Substitutions at the modelled interface between a nanobody and a bacterial reactive intermediate/imine deaminase

The target was a bacterial reactive intermediate/imine deaminase, a member of a protein family known for clearing reactive enamine and imine intermediates of metabolism. The binder was a nanobody of 115 residues, numbered here sequentially along the chain and not by an antibody scheme.

Target sequence: MSMEEIATTAAPAAIGPYSQGIRAGEFVFFSGQIPLTPDGEVVTGAIEVQTRQVMQNMRAVLEAAGLTTSDVVKTTIYLTDLDDFATVNDVYAGYFDEPAPARACVEVAGLPKGVSIEIEWIAWSGRQK
Starting binder sequence: EVQLVESGGGLVQAGESLRLSCAASGSSSSFIRQGWYRQPPGKQREGVAAIFDDGEIQYAESVKGRFAISKANAKNTVYLQMNSLRPEDTAVYYCKVFQDFKHYWGQGTQVTVSS

Co-folded model of the target and the binder:
Amino acid sequence: MSMEEIATTAAPAAIGPYSQGIRAGEFVFFSGQIPLTPDGEVVTGAIEVQTRQVMQNMRAVLEAAGLTTSDVVKTTIYLTDLDDFATVNDVYAGYFDEPAPARACVEVAGLPKGVSIEIEWIAWSGRQK
Amino acid sequence: EVQLVESGGGLVQAGESLRLSCAASGSSSSFIRQGWYRQPPGKQREGVAAIFDDGEIQYAESVKGRFAISKANAKNTVYLQMNSLRPEDTAVYYCKVFQDFKHYWGQGTQVTVSS
Repeated sequence: MSMEEIATTAAPAAIGPYSQGIRAGEFVFFSGQIPLTPDGEVVTGAIEVQTRQVMQNMRAVLEAAGLTTSDVVKTTIYLTDLDDFATVNDVYAGYFDEPAPARACVEVAGLPKGVSIEIEWIAWSGRQK
Repeated sequence: EVQLVESGGGLVQAGESLRLSCAASGSSSSFIRQGWYRQPPGKQREGVAAIFDDGEIQYAESVKGRFAISKANAKNTVYLQMNSLRPEDTAVYYCKVFQDFKHYWGQGTQVTVSS
């Protein structure tokens, strides 16, 4: 089994020793996304706006893998402030159909570039047959 | 409370087109995601197309290139243009939105495609 790199310019470039995503068999593993535009600009402002950018980045890398948000089976949400969770959850929920992915959400001491949110996820391509 | 009303279904021959409409009322805000679903006879309901509030669109593989989803922001209405219809597209078509952690469905409109 070989690994296939997933890459797109429609999401923030991989700046460092990682890929935007890696396909291994029927599963695709995606790097965490923070609120950056595809051009690398940090999105500031309300947590709602930051979360929307993260979800837009998620769709872009999923599309590069030939997948949609309906193929996501697991997410992990990292927040610097769990008081933001209700607002994050409100935006996040609008991107998924039923059933929603399995999920963890945790508070962390810090995130890259000083952002307030990062989301990583795993997708499964078996439904797409 | 959100209410959805589909229209535009009917009986057509294979190769013909139909345009479905879904009018939403009872919401003061836009929806992040609006979708079309269908339930073929004797089968489970399946996703057909979705449009996001930033204009991004997703399609099921079986309809890519034949169906087009769009919306009219001023009318709070989403459309599904169905071209090159096939007998296997026969189904009840539903629109759905998600708001405040609730899923709202329309009543459904029947599309029947004869060979």

The site considered here lay mostly on helical residues of the target (R52, Q56, R59, T69, D90, V91, A93, G94 and Y95), with T68, F96 and D97 contributed by loops. It was chemically mixed: R52 and R59 carried positive charge, D90 and D97 negative charge, and V91, A93, Y95 and F96 offered less polar surface. Structures and binding effects alike were computed, not measured, so every effect described below is a prediction. The modelling did not place the starting binder on the target with any confidence, so its contacts could not be described. Each step was made on the best sequence found up to that point, called the parent sequence.

The first step combined two substitutions in CDR2 of the binder, E56G and Q58E. With no reliable placement of the parent sequence, neither old residue could be assigned a contact. Against the target, the E56G/Q58E variant was predicted to perform far better than the parent sequence, and it became the new parent. In the model, binder E58 formed a salt bridge with target R59, packed against T68 and T69, and hydrogen-bonded to both the side chain and the backbone of T69. Binder G56 made only slight contact with R59. An acid facing an arginine is a plausible source of the gain, though the share owed to E56G could not be separated.

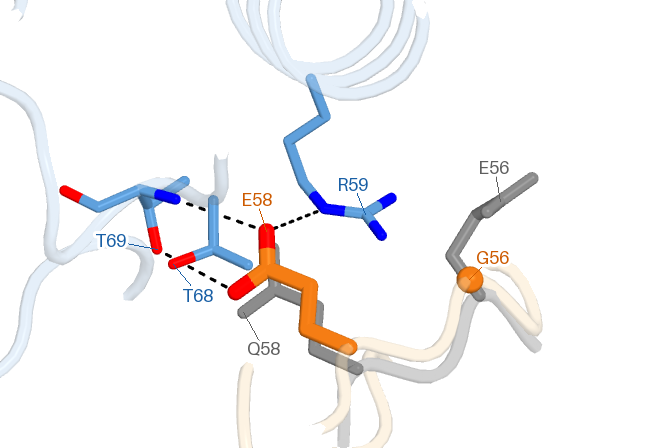
Close-up of Q58E and E56G, with the old side chains in gray, the new ones in orange and target residues R59, T68 and T69 in blue. The close-ups each come from a single predicted structure, whose polar contacts are dashed; a bond that most other predictions lack is treated as absent in the text.

The second step was R33Y/D53E/E58N. In the parent sequence, R33 of CDR1 packed against target Y95, D53 of CDR2 formed a salt bridge with target R52, and E58 held R59, T68 and T69 as described above. Carrying these three substitutions, the binder was predicted to bind the target far less readily, and the parent was retained. The model no longer settled on a reliable placement. Two of the changes removed a charge, which may have contributed, but the three could not be told apart.

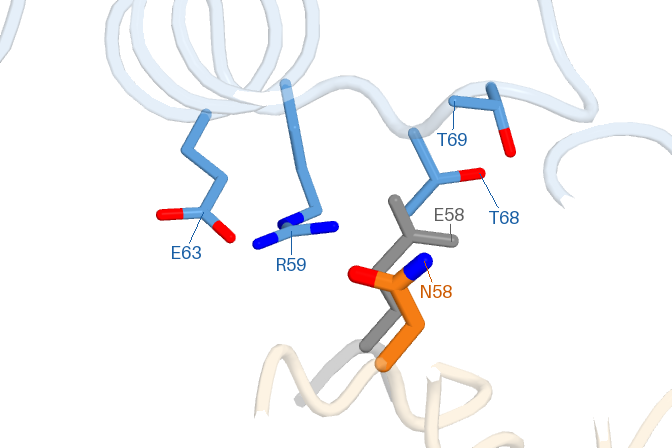
Close-up of E58N, with target residues R59, E63, T68 and T69 drawn.

The third step was R33Q alone, at the CDR1 position that packed against target Y95. Measured against the parent sequence, R33Q was predicted to underperform it by a wide margin, and it was not carried forward. No dependable interface remained. Glutamine is polar but uncharged, so the result suggests that the positive charge mattered here; the packing on Y95 would not by itself account for so large an effect.

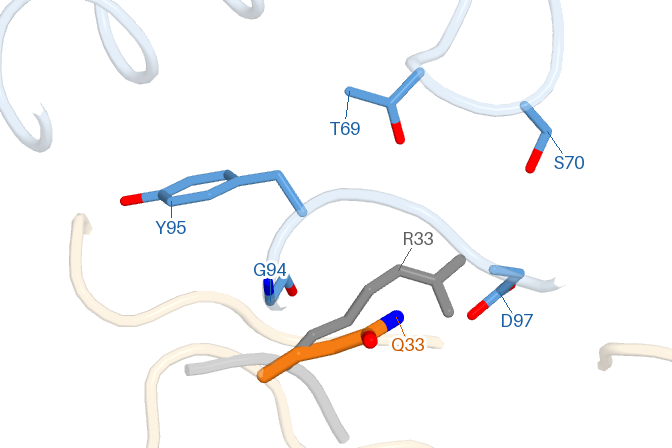
Close-up of R33Q, with target residues T69, S70, G94, Y95 and D97 drawn.

The fourth step was F101H in CDR3. The phenylalanine had packed against target residues N89, D90 and A93. In terms of predicted binding, F101H was neither a clear gain nor a clear loss relative to the parent sequence, which was kept. Binder H101 now formed a hydrogen bond with target D90, and this polar contact may have made up for the packing that was lost.

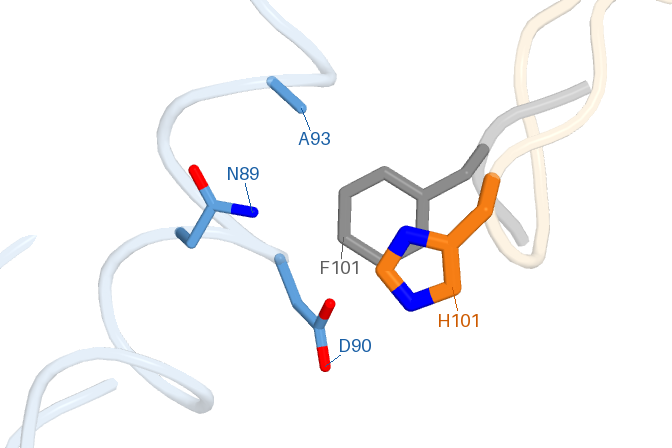
Close-up of F101H, with target residues N89, D90 and A93 drawn.

The fifth step was I57T/F98H/H103W. In the parent sequence, I57 of CDR2 made slight contact with target R59, F98 of CDR3 packed against A93 and G94, and H103 of CDR3 packed against and hydrogen-bonded to target E98. With these substitutions the binder was expected to bind the target about as tightly as the parent sequence, which again stayed in place. T57 still only grazed R59, H98 packed against D90 and G94, and W103 packed against G94. Elsewhere, binder R33 gained packing on G94 and a hydrogen bond to the backbone of Y95, while the backbone of binder F101 hydrogen-bonded to D90. Gains and losses may have offset one another, but the combination does not show which change did what.

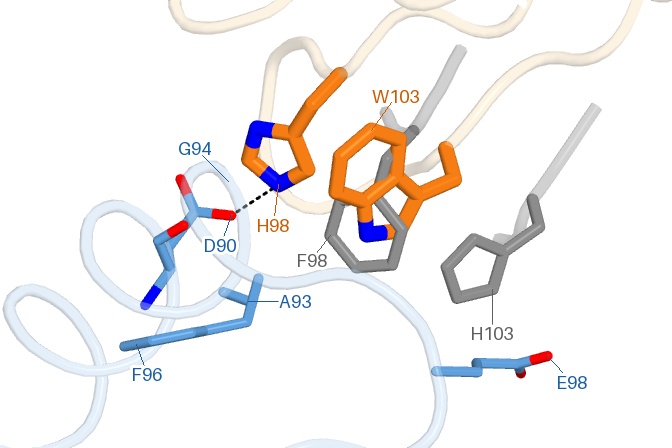
Close-up of F98H and H103W, with target residues D90, A93, G94, F96 and E98 drawn.

The sixth step was F52L/D53E, both in CDR2. F52 had packed against target R59 and Y95, and D53 had formed its salt bridge with R52. For this binder, F52L/D53E was predicted to hinder binding severely, and the parent was retained. The placement on the target was lost. Leucine is hydrophobic but has no aromatic ring, while glutamate keeps the charge of aspartate on a longer side chain; either change could have been responsible.

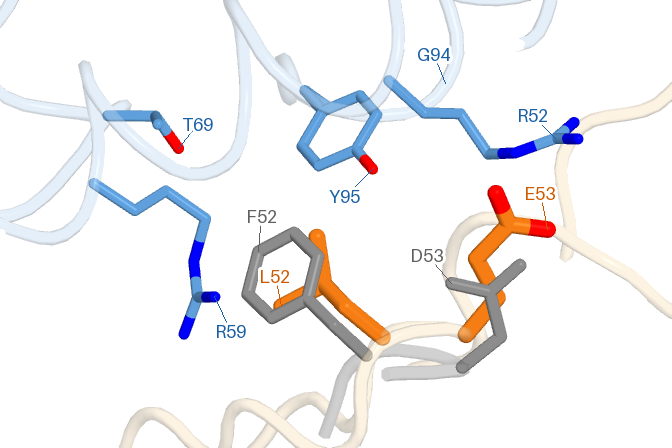
Close-up of F52L and D53E, with target residues R52, R59, T69, G94 and Y95 drawn.

The seventh step tested F52W by itself, at the same contact with target R59 and Y95. Against the target, the F52W variant was predicted to perform far worse than the parent sequence, and it was set aside. The model gave no reliable interface for it. Since tryptophan is also aromatic, its greater size is the likelier difficulty, which would imply limited room at this position.

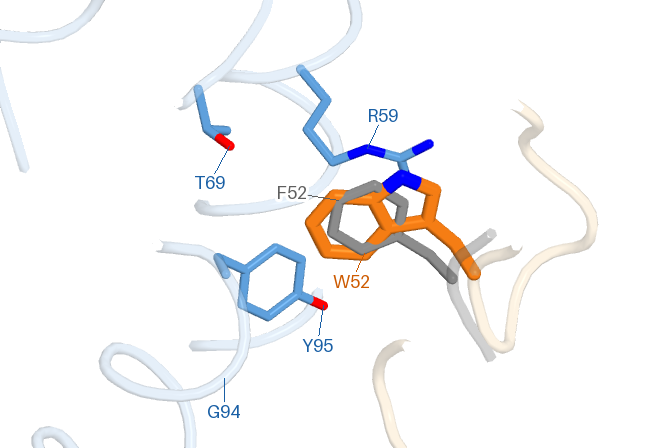
Close-up of F52W, with target residues R59, T69, G94 and Y95 drawn.

The eighth step was E58D/F101D. Binder E58 held target R59, T68 and T69, and F101 packed against N89, D90 and A93. With both aspartates in place, the binder was predicted to bind the target less readily, and the parent was kept. D58 preserved the salt bridge with R59 and the packing on T68, but its contacts with T69 were gone, and D101 brought a negative charge close to the like charge of target D90. The shorter acid and the charge repulsion are both plausible causes, and the pair does not distinguish them.

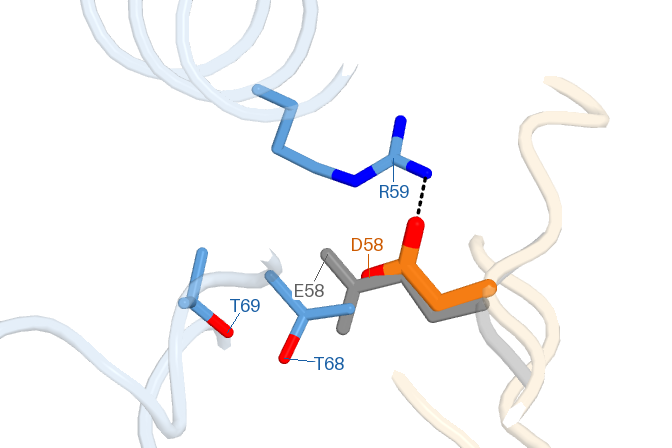
Close-up of E58D, with target residues R59, T68 and T69 drawn.

The ninth step was R33Y/Y59W. R33 packed against target Y95, and Y59 of CDR2 made slight contact with T68. Set beside the parent sequence, the R33Y/Y59W variant was predicted to fall far short of it, and no change was carried forward. No trustworthy placement was obtained. Loss of the positive charge at position 33 is consistent with the result for R33Q alone, while the effect of Y59W remains unknown.

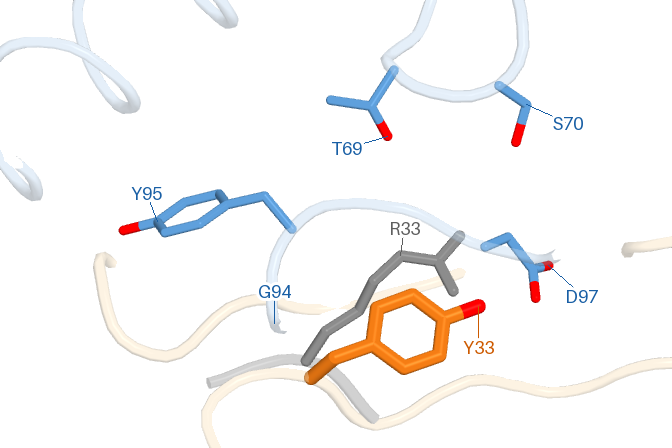
Close-up of R33Y, with the variant laid onto the earlier design's pose and target residues T69, S70, G94, Y95 and D97 drawn.

The tenth step was R33F/D54L/G56W. Besides R33 on target Y95, the parent sequence had D54 of CDR2 packed against target Q56 and G56 in slight contact with R59. In terms of predicted binding, R33F/D54L/G56W was a large step backward from the parent sequence, which stayed unchanged. The variant could not be placed with confidence. It had lost two charged side chains and gained a bulky one in place of glycine, and any of these may have contributed.

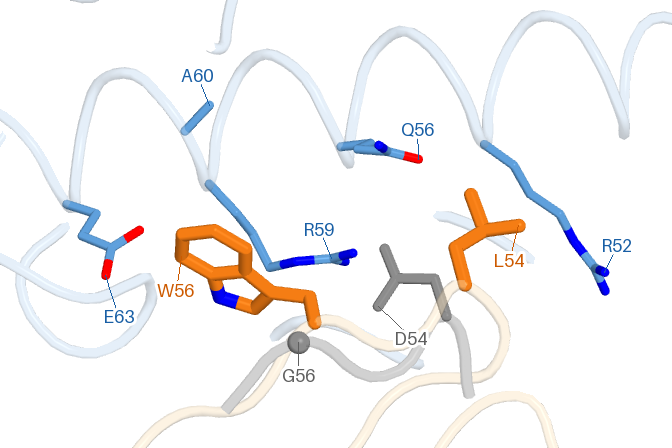
Close-up of D54L and G56W, with target residues R52, Q56, R59, A60 and E63 drawn.

The eleventh step was H103W alone. The histidine had packed against and hydrogen-bonded to target E98. Following H103W, the binder was predicted to bind the target more tightly, and the variant became the new parent. W103 packed against target G94. Binder R33 also gained packing on G94 and a hydrogen bond to the backbone of Y95, and binder D53 gained a hydrogen bond with Y95, whereas binder K96 lost a salt bridge with D97. The larger aromatic surface of tryptophan probably helped, on balance, despite the lost polar contacts.

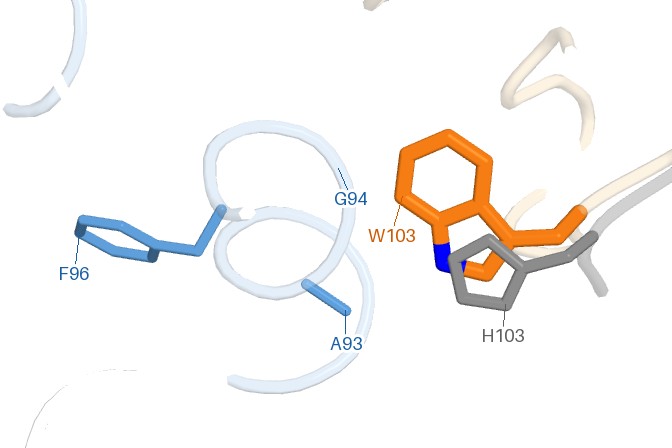
Close-up of H103W, with the old binder laid onto the new pose and target residues A93, G94 and F96 drawn.

The twelfth step was F52P, again at the CDR2 residue packed against target R59 and Y95. For this binder, F52P was predicted to be strongly detrimental to binding, and the parent was retained. The modelled interface dissolved. Proline cannot supply the aromatic surface of phenylalanine, which is the simplest explanation.

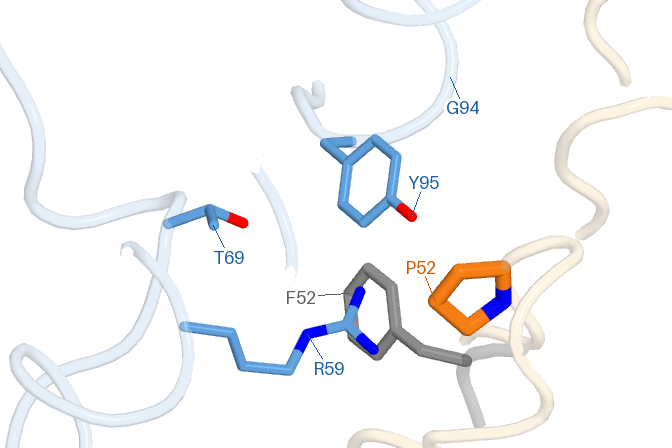
Close-up of F52P, with target residues R59, T69, G94 and Y95 drawn.

The thirteenth step was F52Y/D54G/E58A, all in CDR2. F52 packed against target R59 and Y95; D54 packed against Q56 and formed a salt bridge with R59; E58 made its own salt bridge with R59 along with its contacts to T68 and T69. Against the target, this triple variant was predicted to perform far worse than the parent sequence, and it was not adopted. No reliable placement survived. The loss of two negative charges facing R59 may explain much of this, but the part played by F52Y was not isolated.

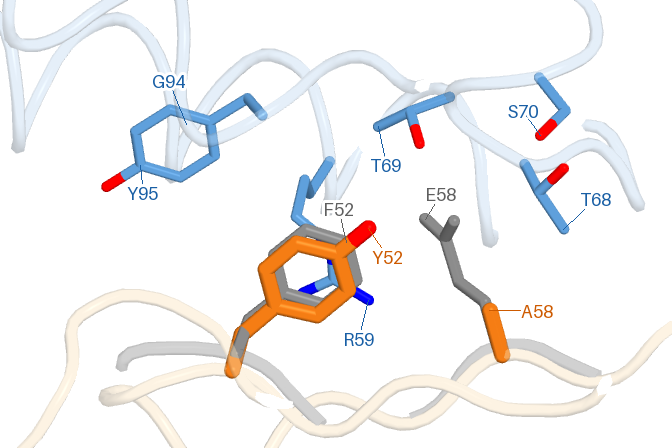
Close-up of F52Y and E58A, with the variant laid onto the earlier design's pose and target residues R59, T68, T69, S70, G94 and Y95 drawn.

The fourteenth step was E58W alone, replacing the glutamate that engaged target R59, T68 and T69. With W58, the binder was predicted to bind the target far less readily, so the parent remained in place. W58 packed against T68 only. Tryptophan carries no charge to pair with R59, and the loss of that pairing is the likely reason.

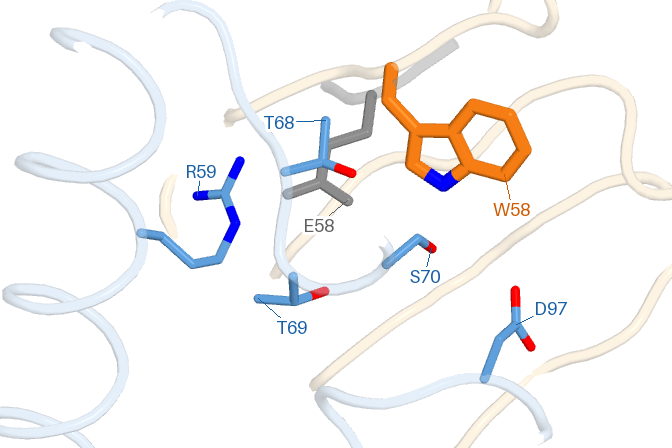
Close-up of E58W, with target residues R59, T68, T69, S70 and D97 drawn.

The fifteenth step was R33N/D53Y/F98Y. In the parent sequence, R33 packed against target G94, hydrogen-bonded to the backbone of Y95 and formed a salt bridge with D97; D53 formed a salt bridge with R52 and a hydrogen bond with Y95; and F98 packed against A93 and G94. Compared with the parent sequence, this variant was predicted to underperform by a wide margin, and it was dropped. The binder no longer had a dependable position on the target. Two charged partners were removed together, a probable cause, though F98Y cannot be excluded.

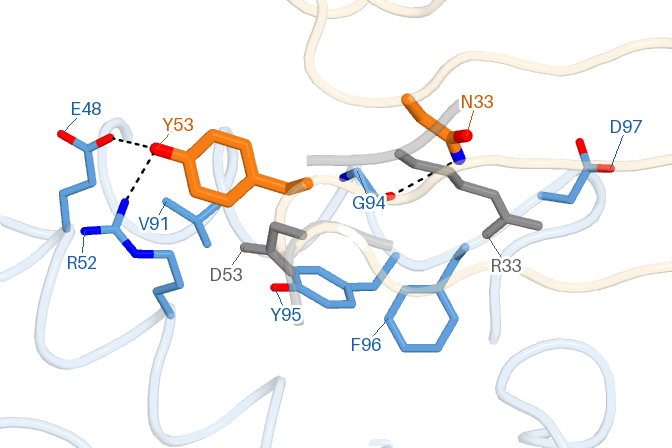
Close-up of R33N and D53Y, with target residues E48, R52, V91, G94, Y95, F96 and D97 drawn.

The sixteenth step was F101G. The phenylalanine now packed against target E48, D90 and V91. In terms of predicted binding, F101G was an improvement over the parent sequence, and it was carried forward. G101 made only slight contact with D90, while binder F98 gained packing on the same residue. The contacts do not fully explain the gain, but they suggest that a large side chain was not needed at position 101.

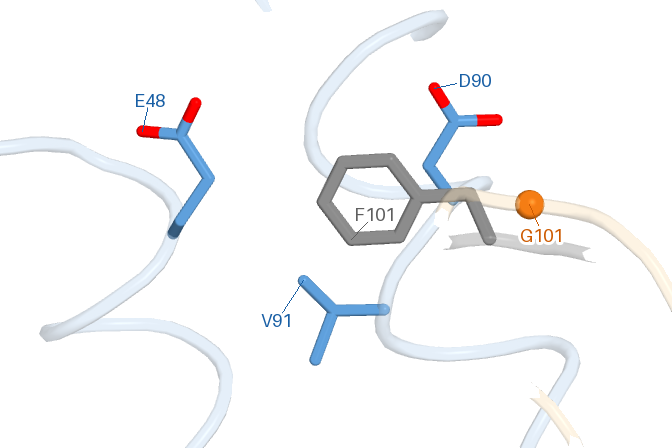
Close-up of F101G, with target residues E48, D90 and V91 drawn.

The seventeenth step was S29G/I32L/I57T. S29 of CDR1 had no steady contact with the target, I32 of CDR1 packed against R52, V91, G94 and Y95, and I57 made slight contact with R59. Following these substitutions, the binder was predicted to bind the target more tightly, and the variant became the new parent. L32 packed against the same four residues, the backbone of T57 hydrogen-bonded to R59, and E58 added packing on R59. In exchange, R33 lost its packing on G94, D53 its hydrogen bond with Y95, and D54 its salt bridge with R59. This mixed account does not clearly explain the gain, nor does it credit any one substitution.

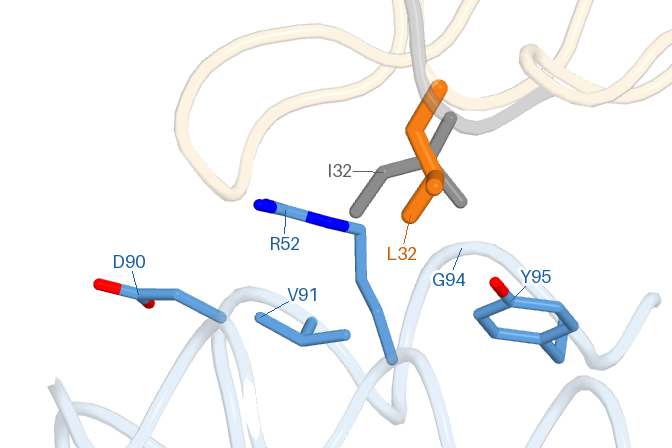
Close-up of I32L, with target residues R52, D90, V91, G94 and Y95 drawn.

The eighteenth step was R33Y/K96L. R33 hydrogen-bonded to the backbone of target Y95 and formed a salt bridge with D97, and K96 of CDR3 made slight contact with D97. For this binder, R33Y/K96L was predicted to impair binding greatly, and the parent was kept. No confident interface was recovered. Both substitutions removed positive charge near the acidic D97, which probably contributed.

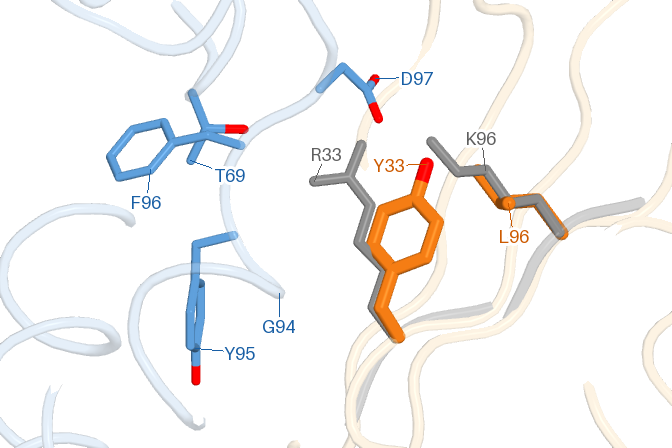
Close-up of R33Y and K96L, with the variant laid onto the earlier design's pose and target residues T69, G94, Y95, F96 and D97 drawn.

The best sequence overall was therefore the one that emerged from the seventeenth step. It was predicted to bind far better than the starting binder, with a confidently modelled interface.

Final binder sequence: EVQLVESGGGLVQAGESLRLSCAASGSSGSFLRQGWYRQPPGKQREGVAAIFDDGGTEYAESVKGRFAISKANAKNTVYLQMNSLRPEDTAVYYCKVFQDGKWYWGQGTQVTVSS

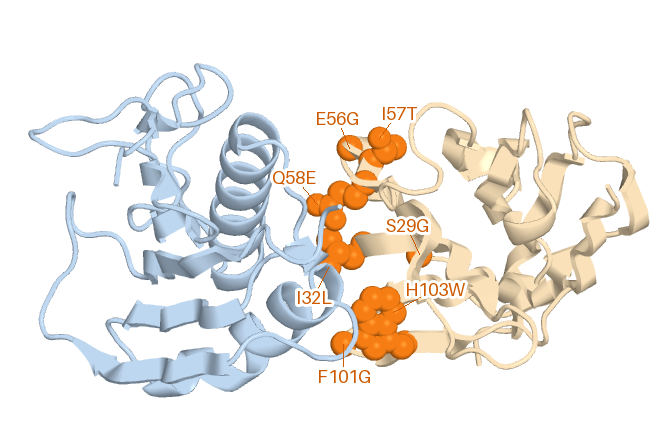
The whole final complex, with the target in pale blue, the binder in pale orange and the side chains that differ from the start shown as orange spheres.

Taken together, the predictions favor a binder that matches the charges of this site and fills its less polar surface with side chains of suitable size. At position 58 they favor glutamate, facing target R59 and the threonines T68 and T69. Tryptophan alone was strongly unfavorable there, and asparagine, alanine and aspartate appeared only in combinations that lost ground. At position 33 they favor arginine, near Y95 and D97: glutamine alone was strongly unfavorable, and tyrosine, phenylalanine and asparagine fared no better in company. At position 52 they favor phenylalanine against R59 and Y95, since tryptophan and proline were each poorly tolerated alone, and leucine and tyrosine came only within unfavorable sets.

Tryptophan at position 103, against G94, was supported by a single substitution. A hydrophobic side chain at position 32 suited R52, V91, G94 and Y95, although the preference for leucine over isoleucine was not isolated. Position 101 appeared to need little: glycine was favored, histidine was neutral, and aspartate near D90 is best avoided, with the caution that it was tried only alongside E58D. Acids at positions 53 and 54 are sensible to keep near R52 and R59, but neither was tested alone. The preference for phenylalanine at position 98 also remains unsettled. Framework residue Y37, which packed against and hydrogen-bonded to D97 in the final model, was never varied. Above all, the predictions advise against removing the charges at positions 33 and 58 or altering the aromatic ring at position 52.